# Minibinder mutations against MoaE

The target is molybdenum cofactor biosynthesis protein MoaE from Synechococcales.

Target sequence: MRWPFCRQSPVADPSPAPRKVTATLAIALEAGPFDPFEALKSWSDGSEAPAVTHFIGRVRGWSAAGEPLAALELEHYPGMTDAQLERLAAEAAVRHGVLAVLVRHRVGKVRPGEAIVLVAVAADRRGPAQRCCQELLEALKHEAPFWKKEVRVDGNGRWVEGNTPLTERERSGTAEPQREQP

Starting binder sequence: MSDELLDALFRLAFLGRGEVRRAKDKYGLEPEAVDEIKEKVMAVFAAFPELLEFLFSKSSEKDYEKIAEILEEIYLAIVRKIIERVREKYRRRR

Backbone model:
Amino acid sequence: MRWPFCRQSPVADPSPAPRKVTATLAIALEAGPFDPFEALKSWSDGSEAPAVTHFIGRVRGWSAAGEPLAALELEHYPGMTDAQLERLAAEAAVRHGVLAVLVRHRVGKVRPGEAIVLVAVAADRRGPAQRCCQELLEALKHEAPFWKKEVRVDGNGRWVEGNTPLTERERSGTAEPQREQP
Amino acid sequence: MSDELLDALFRLAFLGRGEVRRAKDKYGLEPEAVDEIKEKVMAVFAAFPELLEFLFSKSSEKDYEKIAEILEEIYLAIVRKIIERVREKYRRRR
Repeated sequence: MRWPFCRQSPVADPSPAPRKVTATLAIALEAGPFDPFEALKSWSDGSEAPAVTHFIGRVRGWSAAGEPLAALELEHYPGMTDAQLERLAAEAAVRHGVLAVLVRHRVGKVRPGEAIVLVAVAADRRGPAQRCCQELLEALKHEAPFWKKEVRVDGNGRWVEGNTPLTERERSGTAEPQREQP
Repeated sequence: MSDELLDALFRLAFLGRGEVRRAKDKYGLEPEAVDEIKEKVMAVFAAFPELLEFLFSKSSEKDYEKIAEILEEIYLAIVRKIIERVREKYRRRR
């Protein structure tokens, strides 16, 4: 009879983490640029989970109206937003029975092309991994408290509030306030 | 951070954001006025996590909801005052 701790495979193929235990959560807010591929690799290398899925979101180079963007500014509630991200990840992980969740989300000023969010989920099977990732992305969109502001580029590369018409059809005369330059 | 504290803080935060959104819609605030209000509201809010955590730590759990309600009233009064001041500032510039 084999003892309970004899769970070896001679081929050195570590078993995935036991199902129905608390998933491993790696949740962080990033004040500066981060490399999502390095973060994903570092996190994934620590796991033998058979299924891994991820999503990487980046800041667009243009506004919804097609104007060039200098940055997206993300304000958060220090100590609260990261706690909420951890709670959302924990709830999604339990609901879908996954093994591990990674979340990295930027705060502060994020430039076009920079990663804003990385979500990754490791699970025993593809279905739960993908559903957890999708659910968590929706939860981050609706339940994570960020103030978001698009910062546009003017002719001098300065931050510009959105009071400038985006199309010629928005011209309502010349009553637009005169702008001061530094 | 406990779930009760986190829930109370998010409720407070969402109340403030809702008050600003309603003021923007009601008064047709210019984008720069809204931005100034948001900055001031966030600055004031920054003091509340430690305050609420402290008050919870000095209280029994049965009193948490009443404490949260009191802080919500105080916070919203401050938010409304910020809105009033900024709105007056930008109204006078017309």

Structures and outcomes are computed rather than measured, with each effect drawn from a comparison of predicted interfaces.

## Asp3 to Leu

Changing Asp3 to Leu in the binder's first helix gives a mutant that scores below its parent, the starting design. Asp3 only grazes target Arg87, and with Leu the model cannot place the binder confidently. A negative charge near that arginine may help even without close contact.

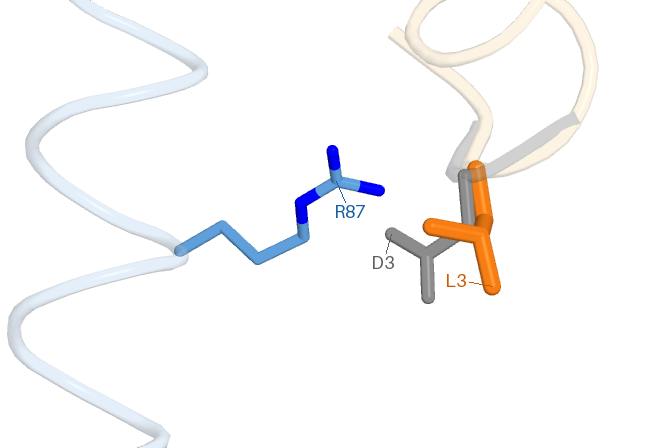
Asp3 to Leu on the parent's pose near target Arg87, with the old side chain gray, the new one orange and target residues blue. Only one of the repeated predictions is pictured each time, with dashes for its possible hydrogen bonds; some don't hold up in repeat predictions, and the text doesn't count them.

## Met1 to His

Predicted binding is weaker with Met1 to His, in the binder's N-terminal loop. Met1 makes only glancing contact with target Gly79, which does not explain why the mutant has no reliable placement.

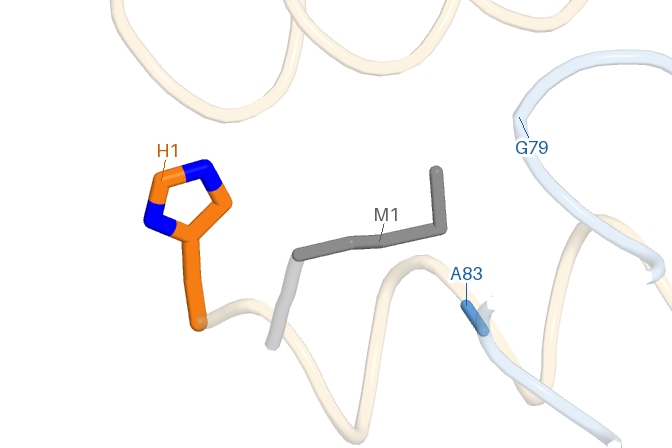
Met1 to His, laid onto the parent's pose beside target Gly79 and Ala83.

## Phe10 to Tyr

Phe10 to Tyr, in the first helix, makes the design less likely to bind, by the model. Phe10 rests against target Met80, Gln84 and Pro145, while the mutant's position is uncertain. The added hydroxyl may be hard to accommodate in this largely nonpolar patch.

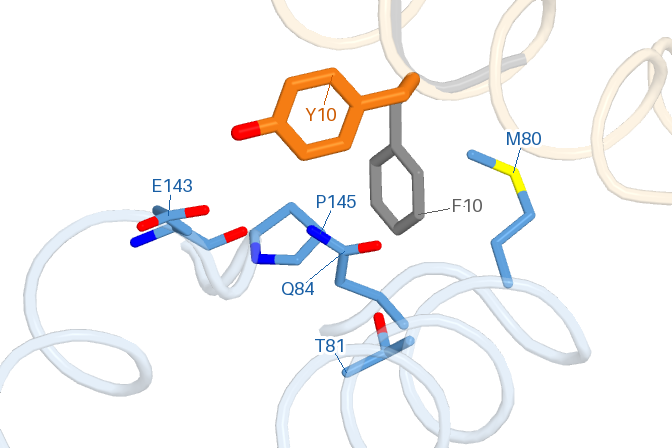
Phe10 to Tyr on the parent's pose, with target Met80, Thr81, Gln84, Glu143 and Pro145.

## Leu6 to Phe

The Leu6 to Phe mutant scores below the parent. From the first helix, Leu6 lies against target Ala83 and Arg87; with Phe, no dependable arrangement emerges. A rigid ring may be too bulky against this target helix.

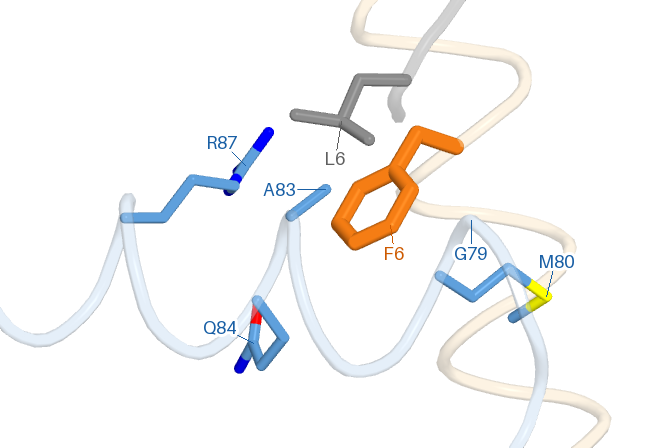
Leu6 to Phe among target Gly79, Met80, Ala83, Gln84 and Arg87.

## Leu6 to Tyr

Leu6 to Tyr weakens predicted binding. Leucine's fit against target Ala83 and Arg87 again gives way to an uncertain pose. Since Phe also scores lower, the ring is a likelier cause than the hydroxyl.

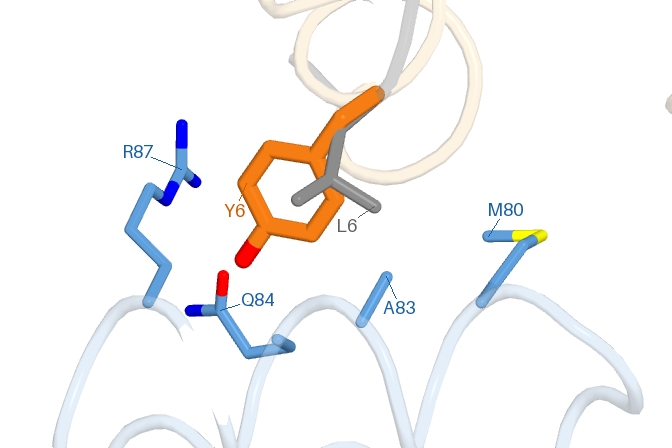
Leu6 to Tyr, overlaid on the parent's pose with target Met80, Ala83, Gln84 and Arg87.

## Asp7 to Leu

With Asp7 to Leu in the first helix, the model finds binding less likely. Asp7 forms a salt bridge with target Arg87 that leucine cannot make, which may be why the mutant lacks a well-defined pose.

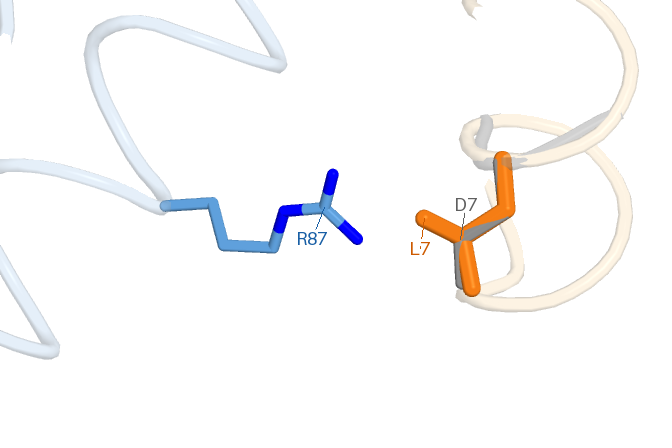
Asp7 to Leu on the parent's pose, beside target Arg87.

## Asp35 to Gln

Asp35 to Gln, in the second helix, scores below the parent. Asp35 pairs with target Lys149 in a salt bridge, and the mutant cannot be positioned with confidence. Glutamine is polar but neutral, suggesting that the charge matters in this parent.

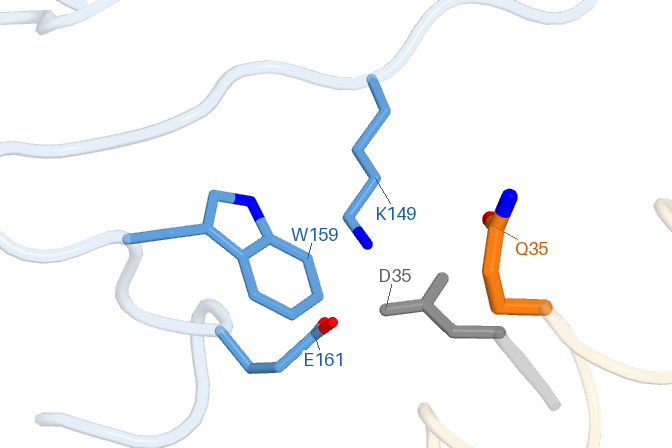
Asp35 to Gln, laid onto the parent's pose near target Lys149, Trp159 and Glu161.

## Asp7 to Ala

Predicted binding is weaker for Asp7 to Ala. The carboxylate that pairs with target Arg87 is gone, and the placement is unreliable. Small and large nonpolar replacements both score lower, pointing to lost charge more than crowding.

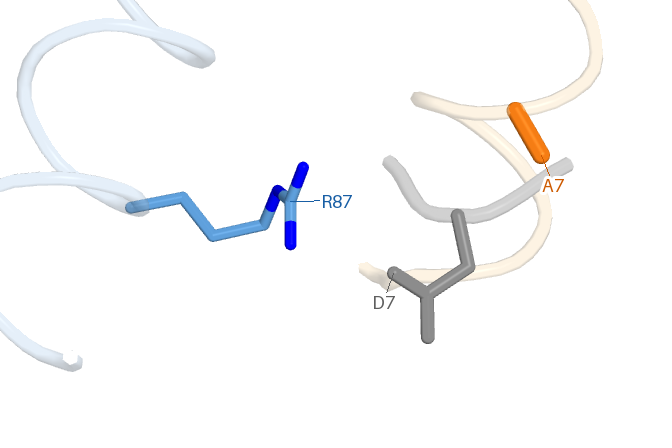
Asp7 to Ala beside target Arg87.

## Arg21 to Phe

Arg21 to Phe, in the first helix, scores far above the parent and is carried forward. Arg21 has no consistent partner, whereas Phe21 nestles against target Trp147, Trp159, Val160 and Glu161. The binder shifts, its Arg17 gaining a hydrogen bond to the backbone of target Asn163 and its Val20 meeting target Trp147. The ring probably covers a hydrophobic surface that a charged side chain suits poorly.

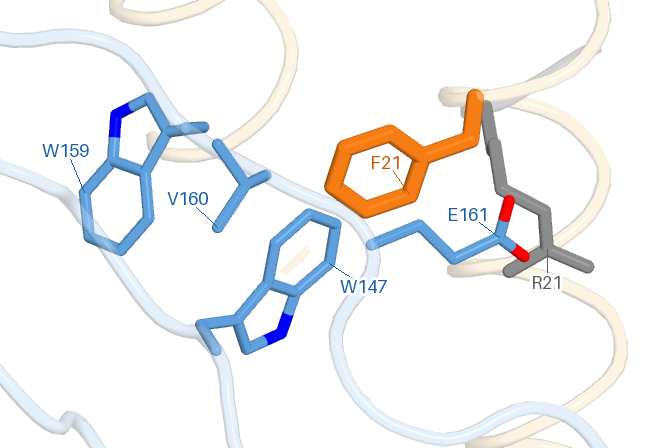
Arg21 to Phe, with the old binder laid onto the new pose by target Trp147, Trp159, Val160 and Glu161.

## Leu6 to Arg

On the Phe21 parent, Leu6 to Arg makes predicted binding weaker. Leu6 here touches target Met80, Ala83 and Arg87; arginine keeps only Arg87, bringing positive charges together. Binder Asp3 also loses its salt bridge and backbone hydrogen bond with that residue. Repulsion and lost packing probably both contribute.

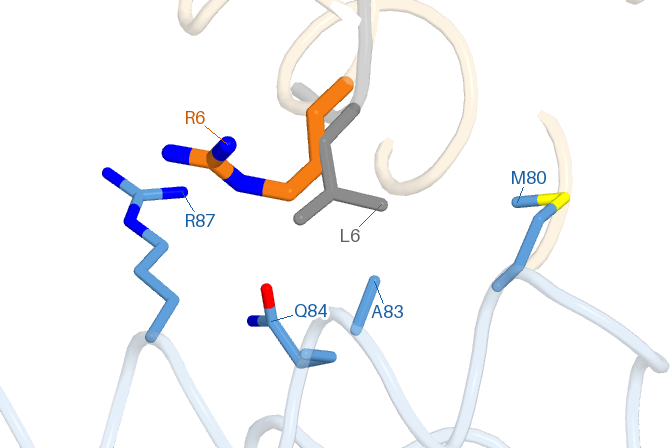
Leu6 to Arg with target Met80, Ala83, Gln84 and Arg87.

## Lys24 to Gln

Lys24 to Gln, in the first helix, scores about level with the parent and is not kept. Lys24 sits near the like charge of target Arg158. Gln24 instead hydrogen-bonds to the backbone of target Trp159, and binder Asp25 gains a salt bridge with target Arg158. These favorable-looking contacts leave the flat result unexplained.

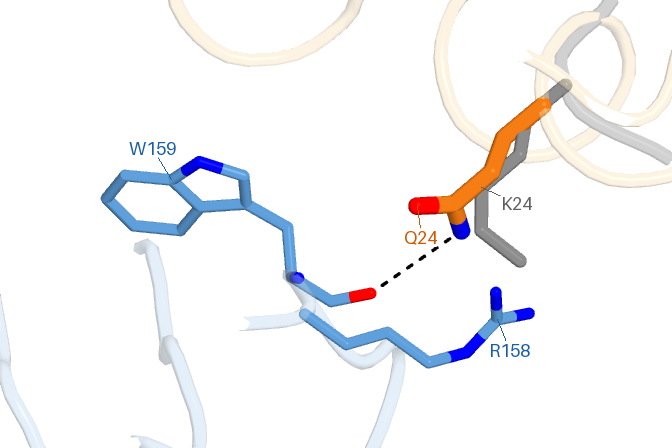
Lys24 to Gln beside target Arg158 and Trp159.

## Pro31 to Glu

The Pro31 to Glu mutant is more likely to bind, by the model, and becomes the parent. Pro31, in the second helix, just brushes target Gly157. Glu31 lies along target Arg158 and hydrogen-bonds to the backbone of target Trp159, as does binder Lys24 in the shifted pose. The longer polar side chain seems to help secure this target strand.

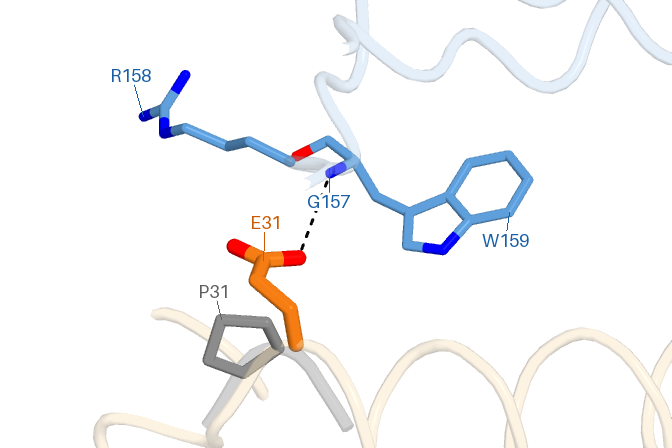
Pro31 to Glu with target Gly157, Arg158 and Trp159.

## Arg17 to Gln

Arg17 to Gln, in the first helix, leaves predicted binding about unchanged, so the parent stays. Both side chains contact target Trp147 and hydrogen-bond to the backbone of target Phe146, but glutamine drops the bond to target Asn163. As the pose adjusts, binder Phe14 trades target Pro165 for Thr164. The Asn163 bond appears dispensable.

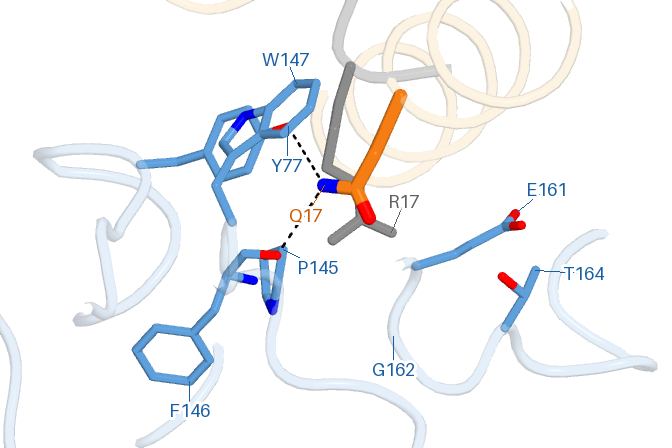
Arg17 to Gln amid target residues including Tyr77, Pro145, Phe146, Trp147 and Thr164.

## Met42 to Arg

Met42 to Arg, in the second helix, scores much like the parent and is not retained. Met42 leans on target Tyr77 and Trp147. Arginine keeps the latter contact, adding a salt bridge to target Glu75 and a hydrogen bond to the backbone of target His76. Binder Asp3 gains packing against target Arg87, but binder Asp35 loses its bridge to target Lys149, so gains and losses may cancel.

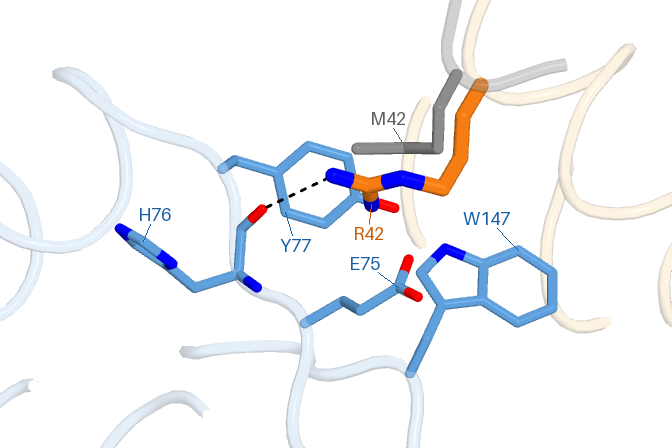
Met42 to Arg with target Glu75, His76, Tyr77 and Trp147.

## Phe10 to Trp

The Phe10 to Trp mutant is about as likely to bind as the parent, by the model, and is set aside. Tryptophan retains target Met80, Gln84 and Pro145 and also reaches Tyr77 and Thr81. Touching more surface here brings no evident benefit.

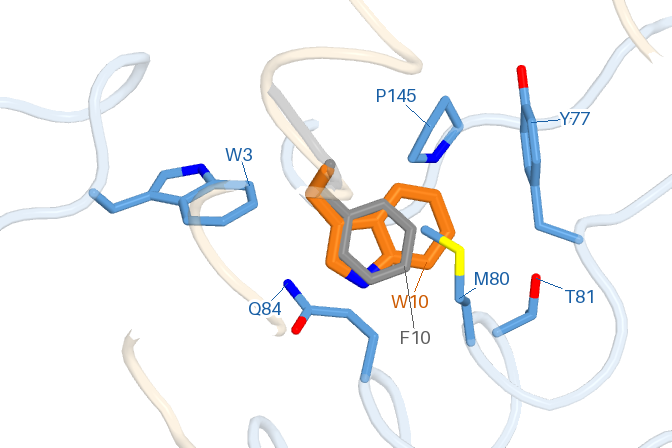
Phe10 to Trp among target Trp3, Tyr77, Met80, Thr81, Gln84 and Pro145.

## Phe21 to Leu

Phe21 to Leu scores below the parent. The pose moves, and leucine keeps target Glu161 while losing Trp147, Trp159 and Val160. Hydrophobicity alone seems insufficient without the ring's reach and flat face.

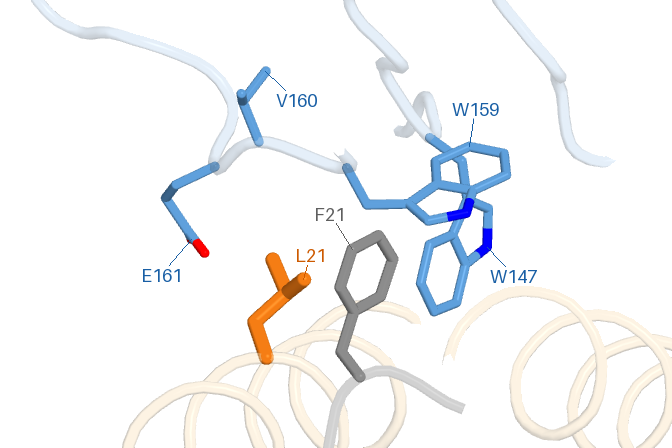
Phe21 to Leu with target Trp147, Trp159, Val160 and Glu161.

## Phe21 to Asn

Predicted binding is far weaker with Phe21 to Asn. The binder shifts, and packing against target Trp147, Trp159, Val160 and Glu161 dwindles to a marginal touch on Glu161. Being both short and polar probably makes asparagine a poorer match than leucine.

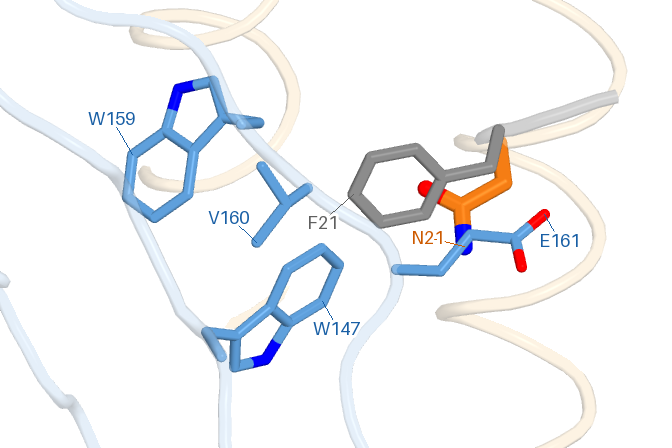
Phe21 to Asn beside target Trp147, Trp159, Val160 and Glu161.

## Phe10 to Val

Phe10 to Val strengthens predicted binding and is kept. Valine holds target Met80 and Gln84 but gives up Pro145. The binder resettles, with its Ala13 now against target Pro145 and its Phe14 against target Ala144. A compact side chain may let neighbors seat better, although the tolerance of Trp shows that size is not the whole story.

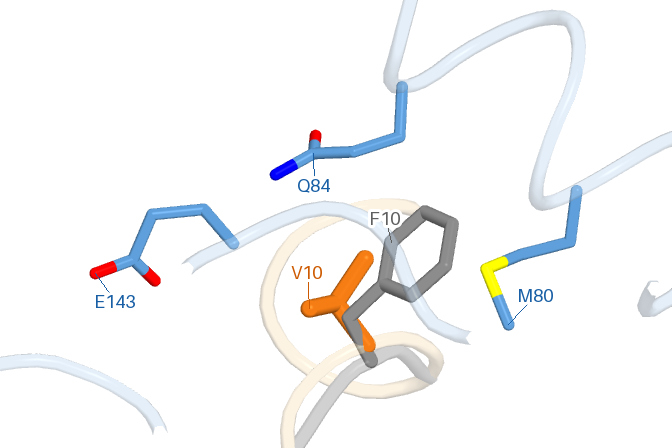
Phe10 to Val, with the old binder laid onto the new pose near target Met80, Gln84 and Glu143.

## Phe10 to Val, Arg21 to Phe and Pro31 to Glu together

The best design of the series carries these three mutations. It scores far above the start, and its predicted interface is confident.

Final binder sequence: MSDELLDALVRLAFLGRGEVFRAKDKYGLEEEAVDEIKEKVMAVFAAFPELLEFLFSKSSEKDYEKIAEILEEIYLAIVRKIIERVREKYRRRR

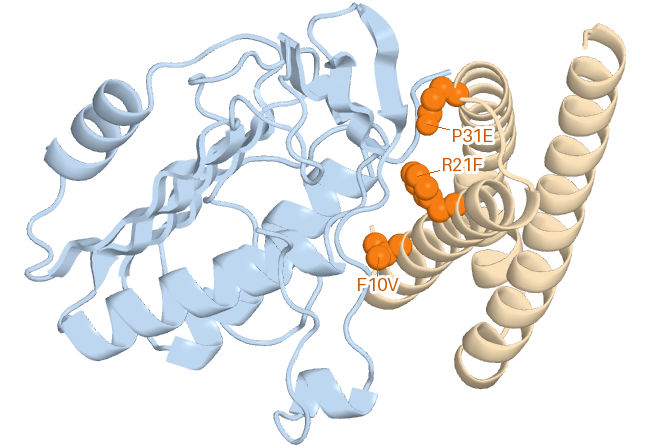
The final complex, with the target pale blue, the binder pale orange and side chains that differ from the start as orange spheres.

## What the predictions favor against MoaE

The clearest preference is for Phe at binder position 21, against target Trp147 and Trp159; Leu scores lower, and Asn and Arg far lower. Binder Val20, Val34, Lys38 and Met42 also cover these tryptophans. Polar side chains at binder positions 17, 24 and 31 reach the target backbone, with Glu favored over Pro at 31.

Along the target helix bearing Met80 and Arg87, the predictions favor modest aliphatic side chains, binder Leu6 and Val10, with acidic Asp3 and Asp7 facing the arginine. Binder Asp35, opposite target Lys149, is also worth keeping.

They argue against Phe, Tyr or Arg at binder position 6, Tyr at 10, His at 1, and neutralizing those aspartates, though all but Arg6 are tested only on the starting design. Extra contacts alone, as with binder Trp10, need not strengthen predicted binding.